# A nanobody against a PTS glucoside transporter component

The target is the PTS system glucoside-specific EIICBA component from Erysipelotrichales, possibly a single domain of it: MLKNIFKMKKIFQIYSPVNGKCVDLKDVNDQMFADKIMGEGVAFKYNGNTIYSPCKGKIVAVASTKHALGIETEDGIEILVHVGLETAEFNGNGFELLVNQNDKVTIGQPLLKIDRDFFETHHTDLITPVVVTSKGLNIEFTNKEEVTIKDVVMMINR

The starting nanobody is: QLQLQESGPGLVKPSETLSLTCTVSGGSIISFFYEWSWIRQPPGKGLEWIGHIDIEGFANYNPSLENRVTISVDTSKNQFSLKLSSVTAADTAVYYCARGRNTVDPDGDFDYRGQGTLVTVSS

This is the structural model for those sequences.
């Protein structure tokens, strides 16, 4: 009983960055994600216009094209949030950053706004992978298809 | 320990294309958190940033060179490369490859750099 509680205290929880549908990385139409080259994770389909932080941590990378953010937890776990596919091509158009590099963020904090009309005009897939880029971790995934920003989608233990 | 090593011809004829490869070892080039850069130092002059590329293939170049420069990445070989076309004697320099953080503010800070390779453009 206590051993299970102690092990659960070592589990890092990653929340959904959106209210929407959680999908398997294999279904992402981008080989870098589908083949897990960027790491283990899940992806999200959604209709909203805001991306929320999936974890507590520090913003350690912001793509120059604003389409992706890297978050590092206190224990050094690296999480990539990549908004849409082939969205770097727009050089930041369609995205509004709500955070800066080196900011501390909390679970559910708004990170990025999306101009969905812009991306629809360009026929852009806004599917959003969230991957753990750190290696050597055991990750358990949610079975839930429908998720909100209050739902845990990944549990990471060592 | 991450290491970067430049390779390629040390002598290039004027009007031809300078071609260099940077091999990354002790770590993966596949990292969203970093950008992969080329810099150079002409004889007797300071360092000049040429450009960088991320692992998604998006590159930014020094405006003074952008018409002649291409940087590319080959994730299967853990390498990235530089092609500089239509070279002249002014392109003679020590060329370095380097890793920096992927950020909206390109401040030029690098945490790893290769040893450098001299490329001479000789008529």
């Amino acid at each position: 009983m206590l051993k299970n509680i102690f092990k659960m205290k070592k589990i890092f929880q990653i929340y959904s960055p959106v209210n929407g549908k959680c999908v398997d990385l294999k279904d992402v139409n981008d080989q870098m994600f589908a083949d897990k080259i960027m790491g283990e994770g899940v992806a999200f389909k959604y209709n909203g216009n805001t991306i929320y932080s999936p974890c507590k941590g520090k913003i350690v990378a912001v793509a120059s094209t604003k389409h992706a953010l890297g978050i590092e937890t206190e224990d050094g776990i690296e999480i990539l949030v990549h908004v849409g596919l082939e969205t770097a091509e727009f050089n930041g158009n369609g995205f509004e950053l709500l955070v800066n590099q080196n900011d501390k963020v909390t679970i559910g904090q708004p990170l990025l706004k999306i101009d969905r009309d812009f991306f629809e005009t360009h026929h852009t897939d806004l599917i959003t992978p969230v991957v753990v880029t750190s290696k050597g971790l055991n990750i358990e995934f949610t079975n839930k298809e429908e998720v909100t920003i209050k739902d845990v989608v990944m549990m990471i233990n060592r | 320990q991450l290491q970067l090593q430049e390779s390629g011809p040390g002598l290039v004829k004027p009007s031809e294309t300078l071609s260099l490869t940077c091999t990354v070892s002790g770590g993966s080039i596949i990292s969203f958190f970093y950008e992969w850069s080329w810099i150079r130092q002409p004889p007797g002059k300071g360092l000049e940033w040429i450009g960088h590329i991320d692992i998604e293939g998006f590159a930014n170049y020094n405006p003074s060179l952008e018409n002649r420069v291409t940087i590319s990445v080959d994730t299967s070989k853990n390498q990235f490369s530089l092609k500089l076309s239509s070279v002249t004697a002014a392109d003679t320099a020590v060329y370095y490859c380097a890793r920096g953080r992927n950020t909206v503010d390109p401040d030029g800070d690098f945490d790893y750099r290769g040893q450098g390779t001299l490329v001479t453009v000789s008529s």

The site includes a largely nonpolar stretch of target strands (V60, A61, V62, A68, G70, L80), bordered by target I37, M38, H82 and Q101. All three of the nanobody's binding loops, or CDRs, reach it.

Every structure and outcome here is computed, not measured. Numbering is sequential along each chain. Residues belong to the binder unless marked as the target's. Each variant is compared with the parent sequence, the best design so far, and only improvements are carried forward.

## Across the three loops

Problem: F33 rests on target V60, A61, G70, E78 and T133, while E56 hydrogen-bonds to target H67 and H82. What does F33Y+E56D do?

Solution: The modelled interaction gets weaker, and no reliable binding arrangement emerges. Burying a hydroxyl may be costly, or the shorter aspartate may miss the histidines.

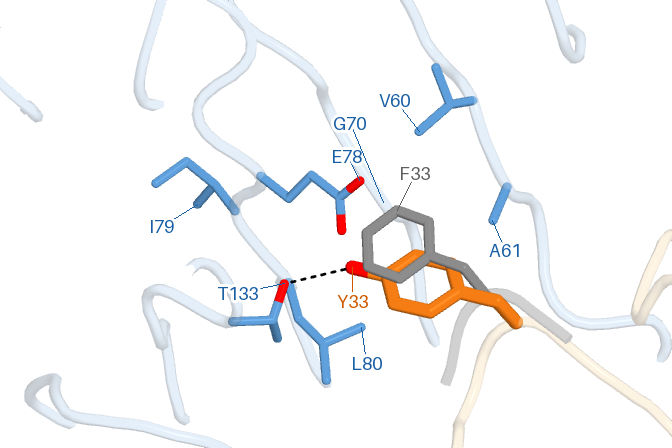
F33Y, with the old side chain gray, the new one orange, and target residues including V60, G70 and E78 blue. Here and below, any dashes link polar atoms that lie close in one sampled model; some don't hold up in repeat predictions, and the text doesn't count them.

Problem: V104 touches target V62, and D105 has no lasting contact. How does V104Y+D105E fare?

Solution: The predicted effect is neutral. Y104 forms a backbone hydrogen bond with target V62 and lies against target V62, S64, K66 and L97, while E105 stays free. Extra contacts evidently need not bring a gain.

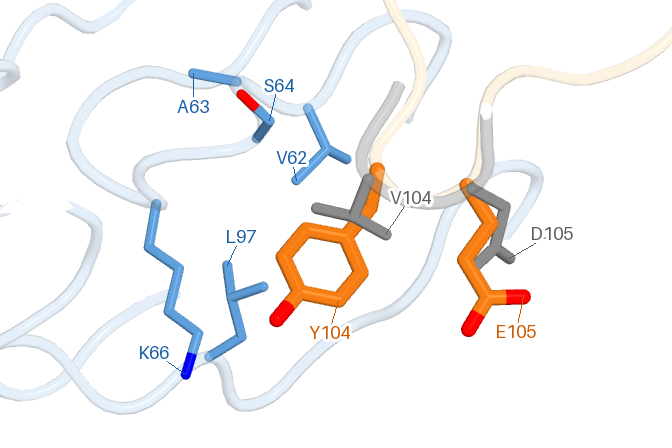
V104Y+D105E beside target V62, S64, K66 and L97.

Problem: F58 lies against target A88 and E89, while D105 is unengaged. What follows from F58Y+D105E?

Solution: The modelled interaction is essentially unchanged. Y58 meets target T65 and hydrogen-bonds to target N91, apparently an even trade.

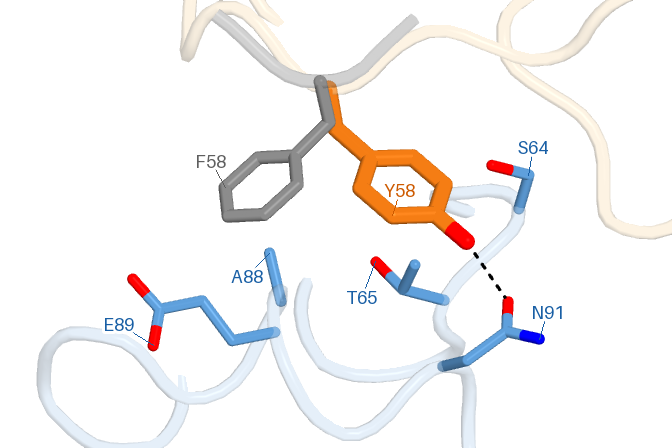
F58Y near target T65, A88, E89 and N91.

## CDR1, CDR2 and their neighbours

Problem: E35 grazes target S64, and E56 hydrogen-bonds to target H67 and H82. What is the effect of E35A+E56F?

Solution: The modelled interaction gets stronger, and this variant becomes the parent sequence. A35 makes no lasting contact, F56 packs against both histidines, and F32 gains target A61, L69 and G70. An aromatic ring may suit this patch better than a carboxylate that must shed water, though either mutation could be responsible.

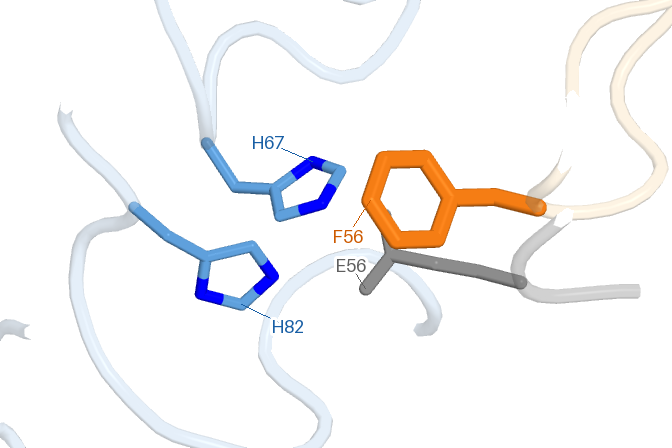
E56F with target H67 and H82.

Problem: F32 sits on target A61, A63, A68, L69, G70 and L80, while R101 brushes target V60 and Q101. What does F32Y+R101Y do?

Solution: The predicted effect is strongly negative, with no dependable placement of the binder. The nonpolar surface under F32 may offer a hydroxyl no partner, although R101Y could contribute.

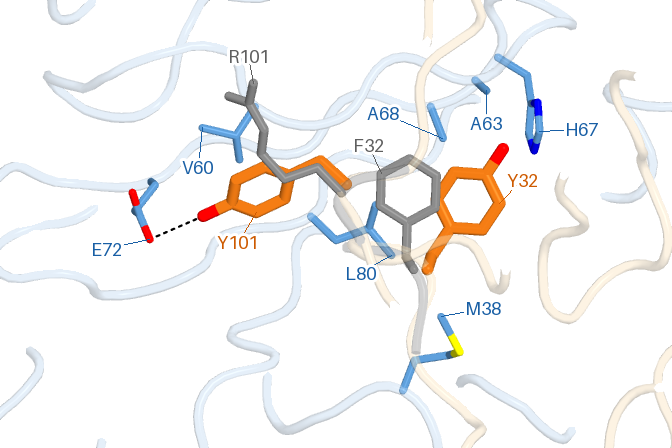
F32Y+R101Y near target V60, A63, A68 and L80.

Problem: F56 contacts target H67 and H82, and F58 now touches target T65. How does F56I+F58G compare?

Solution: The modelled interaction weakens. I56 reaches target M38, L80 and H82, G58 has no stable contact, and F33 loses target L80. Removing both rings probably reduces packing, and glycine may loosen the loop.

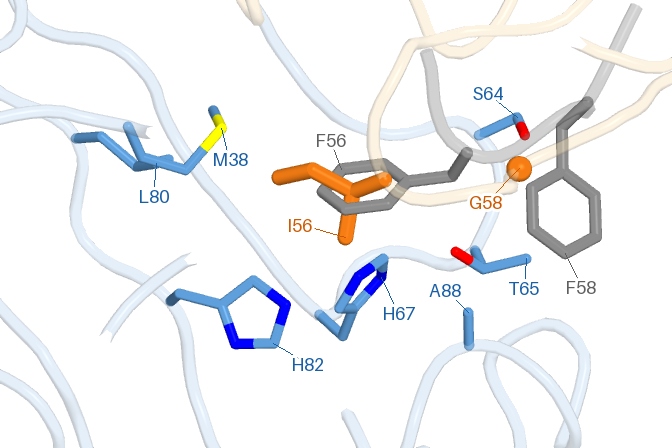
F56I+F58G with target M38, T65, H67 and H82.

Problem: F32 and F33 together cover the target strands, including V60, A61, G70, I71, I79 and L80. What happens with F32T+F33L?

Solution: The modelled interaction gets much weaker, and the binding geometry is uncertain. Smaller side chains probably cannot cover this surface as two flat rings do.

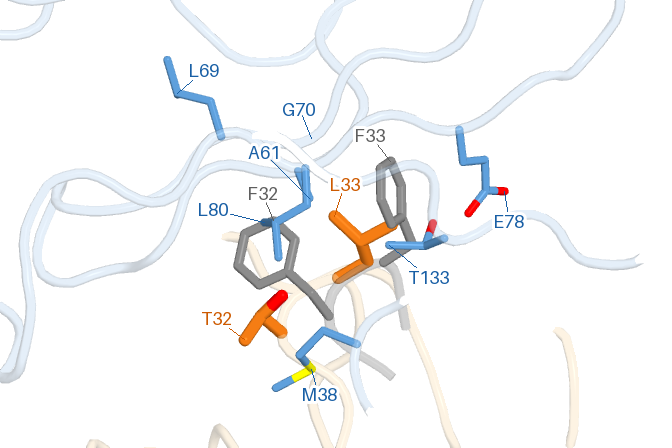
F32T+F33L over target A61, G70, E78 and L80.

## CDR3 and CDR2 at the edges

Problem: I55 has no lasting contact, and T103 leans on target Q101. What does I55V+T103V do?

Solution: The predicted effect is positive, so both mutations enter the parent sequence. V55 meets target M38, V103 stays against target Q101, and D105 gains a backbone hydrogen bond to that glutamine. The valines may seat their loops better, even though F33 loses target L80 and F56 loses target H67.

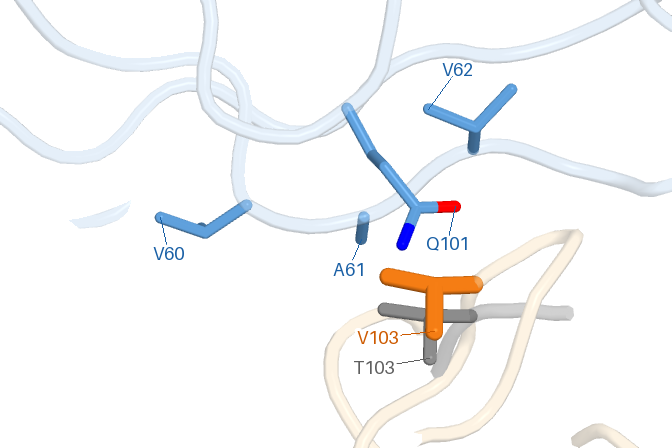
T103V beside target V60, A61, V62 and Q101.

Problem: F58 now only skims target S64, while V103 rests on target Q101. How does F58Y+V103T fare?

Solution: The modelled interaction gets weaker. Y58 finds no steady partner, and although T103 still touches target Q101, D105 loses its backbone bond there. This suggests that valine at 103 helps position CDR3.

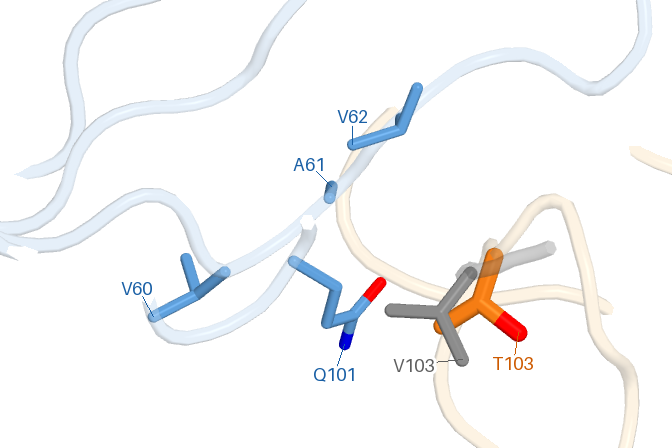
V103T with target V60, A61, V62 and Q101.

## The strand surface and its surroundings

Problem: I30 touches target I37, and F33 spans target V60, A61, G70, I71, E78, I79 and T133. What follows from I30F+F33A?

Solution: A large negative effect is predicted, without a trustworthy pose. Alanine probably leaves the ring's space empty, and added bulk at 30 may also interfere.

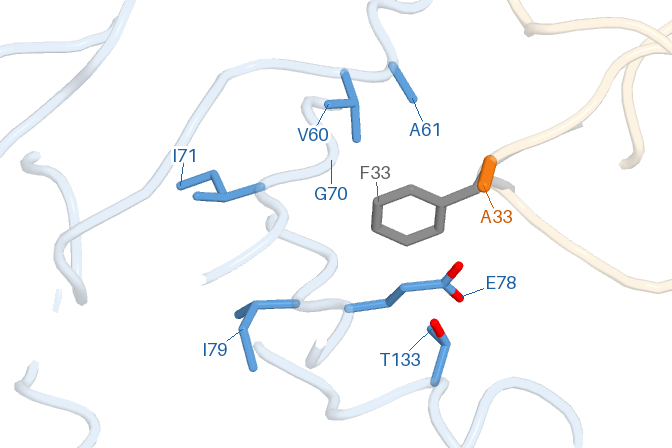
F33A laid onto the parent's pose, near target V60, G70, I79 and T133.

Problem: F56 nestles against the target's F33, M38 and H82. V104 touches target V62 and has a backbone hydrogen bond to target Q101. What does F56R+V104L do?

Solution: The modelled interaction becomes far weaker. R56 forms a salt bridge with target D30 and touches target M32, while L104 keeps valine's contacts and adds target S64. The salt bridge probably cannot replace the lost aromatic packing.

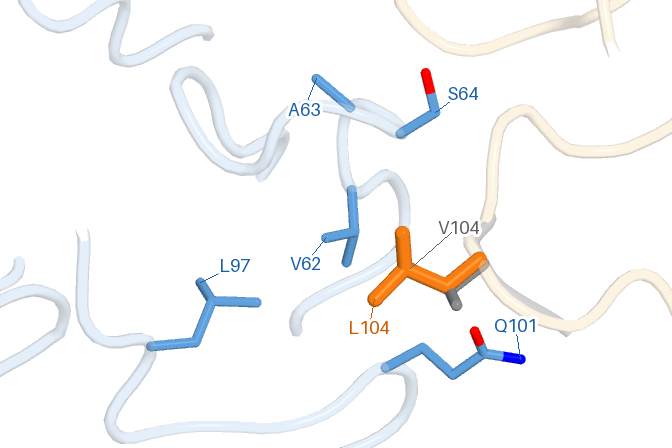
V104L beside target V62, S64 and Q101.

Problem: F33 lies on the strands around target G70, and F56 against the target's F33, M38 and H82. How does F33W+F56W compare?

Solution: The predicted effect is strongly negative, and the binder cannot be placed reliably. Tryptophan keeps the aromatic character but may be too large at one or both positions.

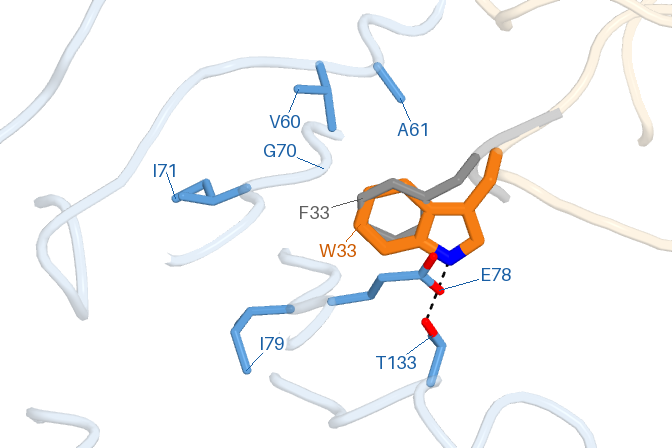
F33W over target V60, G70, I71 and I79.

Problem: I30 contacts target I37, while F32 covers target A61 to A63, A68 to G70, and L80. What happens with I30Y+F32L?

Solution: The modelled interaction weakens sharply, leaving no convincing arrangement. Leucine may fit the strands less well than a flat ring, or tyrosine may crowd target I37.

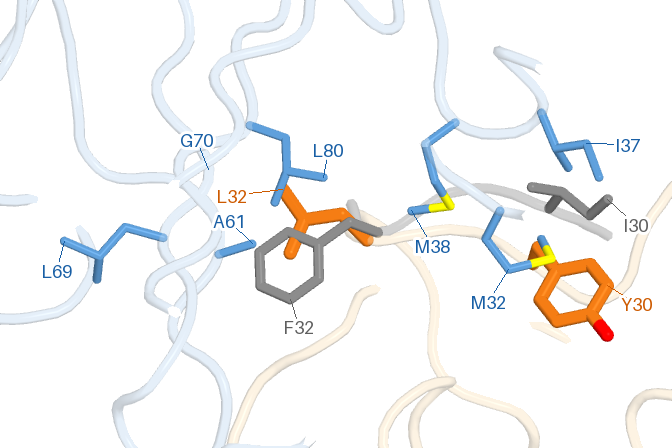
I30Y+F32L near target I37, A61, G70 and L80.

Problem: F32 occupies that same patch, and R101 hydrogen-bonds to target N102. What is the effect of F32M+R101H?

Solution: The predicted effect is markedly negative. M32 shifts to the target's F33, M38, L80 and H82, and H101 touches target V60. Binder Y34 gains a hydrogen bond to target E78, but binder F33 loses target A61, I79 and T133. CDR1 appears to slip into a poorer fit.

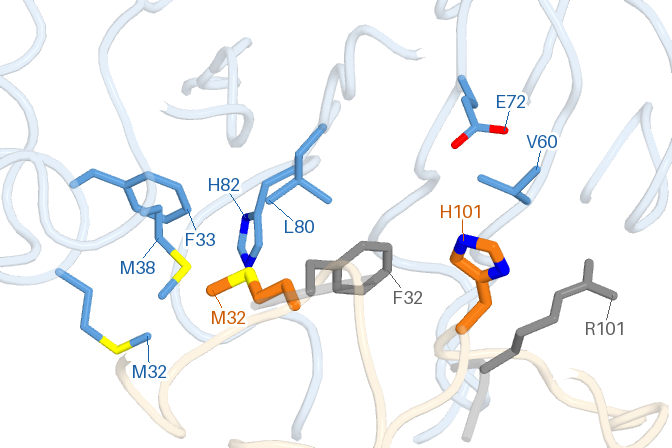
F32M+R101H with target F33, M38, V60, L80 and H82.

## The rim and the centre

Problem: N60 grazes target S64, and D105 has a backbone hydrogen bond to target Q101. What does N60K+D105E do?

Solution: The modelled interaction stays about the same. K60 has no lasting contact, and E105 keeps the bond, as expected if side-chain length matters little to it.

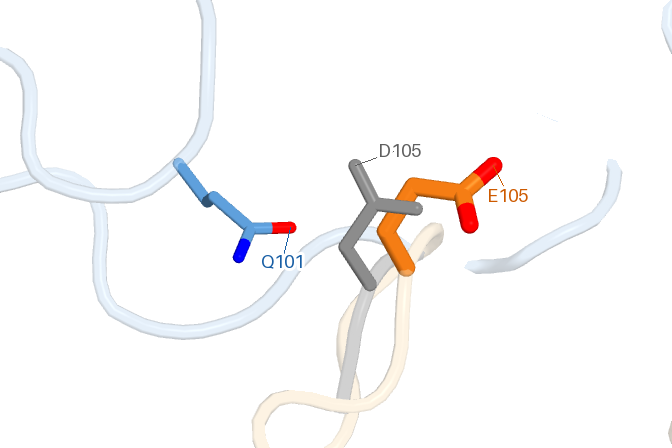
D105E beside target Q101.

Problem: F58 skims target S64, while V104 touches target V62 and has a backbone bond to target Q101. How does F58Y+V104I fare?

Solution: The modelled interaction gets stronger, and both mutations join the parent sequence. Y58 settles against target T65 and A88, and I104 keeps target V62 without the backbone bond. Since earlier variants containing F58Y bring no gain, fuller packing by isoleucine is a plausible cause, but the two may cooperate.

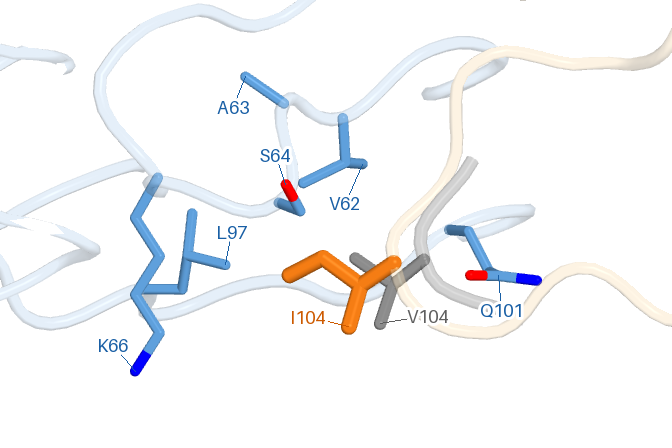
V104I near target V62, S64, L97 and Q101.

Problem: F32 rests on target A61, A63, A68 to G70, and L80, and R101 hydrogen-bonds to target N102. What follows from F32I+R101V?

Solution: A much weaker interaction is predicted, with no dependable geometry. Branched isoleucine may fit the ring's place poorly, and valine cannot hydrogen-bond as the arginine side chain can.

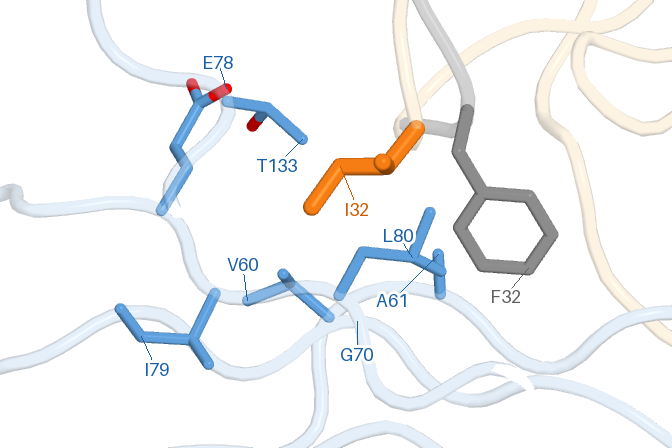
F32I with target A61, G70 and L80.

Problem: V103 lies against target Q101, and I104 against target V62. What does V103T+I104Y do?

Solution: The predicted effect is strongly negative. T103 hydrogen-bonds to target Q101 and Y104 moves to target S64, but R101 and D105 lose their bonds to target N102 and Q101. The same T103 and Y104 pair is tolerated in the starting background, so the cost may lie in giving up a better-seated CDR3.

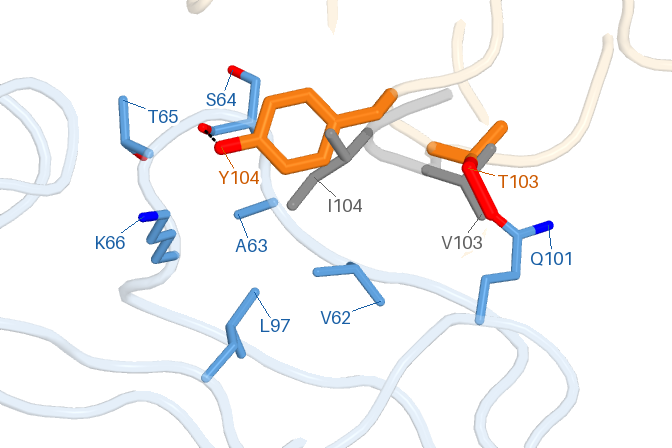
V103T+I104Y beside target V62, S64 and Q101.

## The whole interface

The best design carries E35A+I55V+E56F+F58Y+T103V+V104I: QLQLQESGPGLVKPSETLSLTCTVSGGSIISFFYAWSWIRQPPGKGLEWIGHIDVFGYANYNPSLENRVTISVDTSKNQFSLKLSSVTAADTAVYYCARGRNVIDPDGDFDYRGQGTLVTVSS

Its predicted interaction is far stronger than the starting design's, and its interface is modelled with moderate confidence.

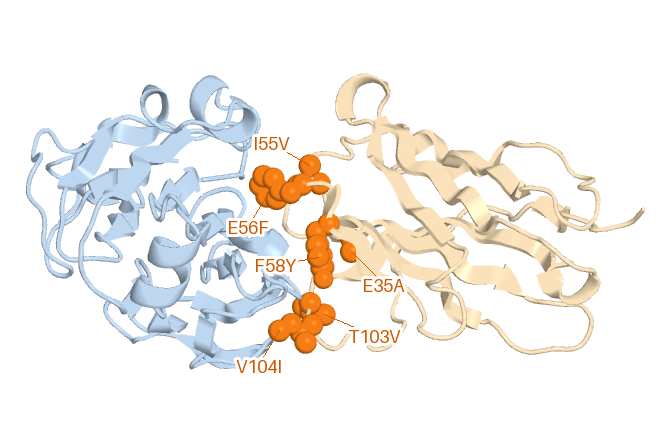
The final complex, with the target pale blue, the binder pale orange, and side chains that differ from the start as orange spheres.

The predictions favor phenylalanines at binder positions 32 and 33, covering the strands around target G70, and another at 56 against the target's F33, M38 and H82. Every variant replacing one of these rings fares worse, though each carries two mutations.

Around this core, they favor branched nonpolar side chains: I30 on target I37, V55 on target M38, V103 on target Q101 and I104 on target V62. Y58 fits beside target T65 and A88, and CDR3 adds hydrogen bonds to target V62, Q101 and N102. Positions 60 and 105 tolerate the changes tried.

The models argue against shrinking, enlarging or adding a hydroxyl to the CDR1 rings, against charge at 56, and against threonine at 103. A new hydrogen bond or salt bridge does not appear to repay disturbed packing.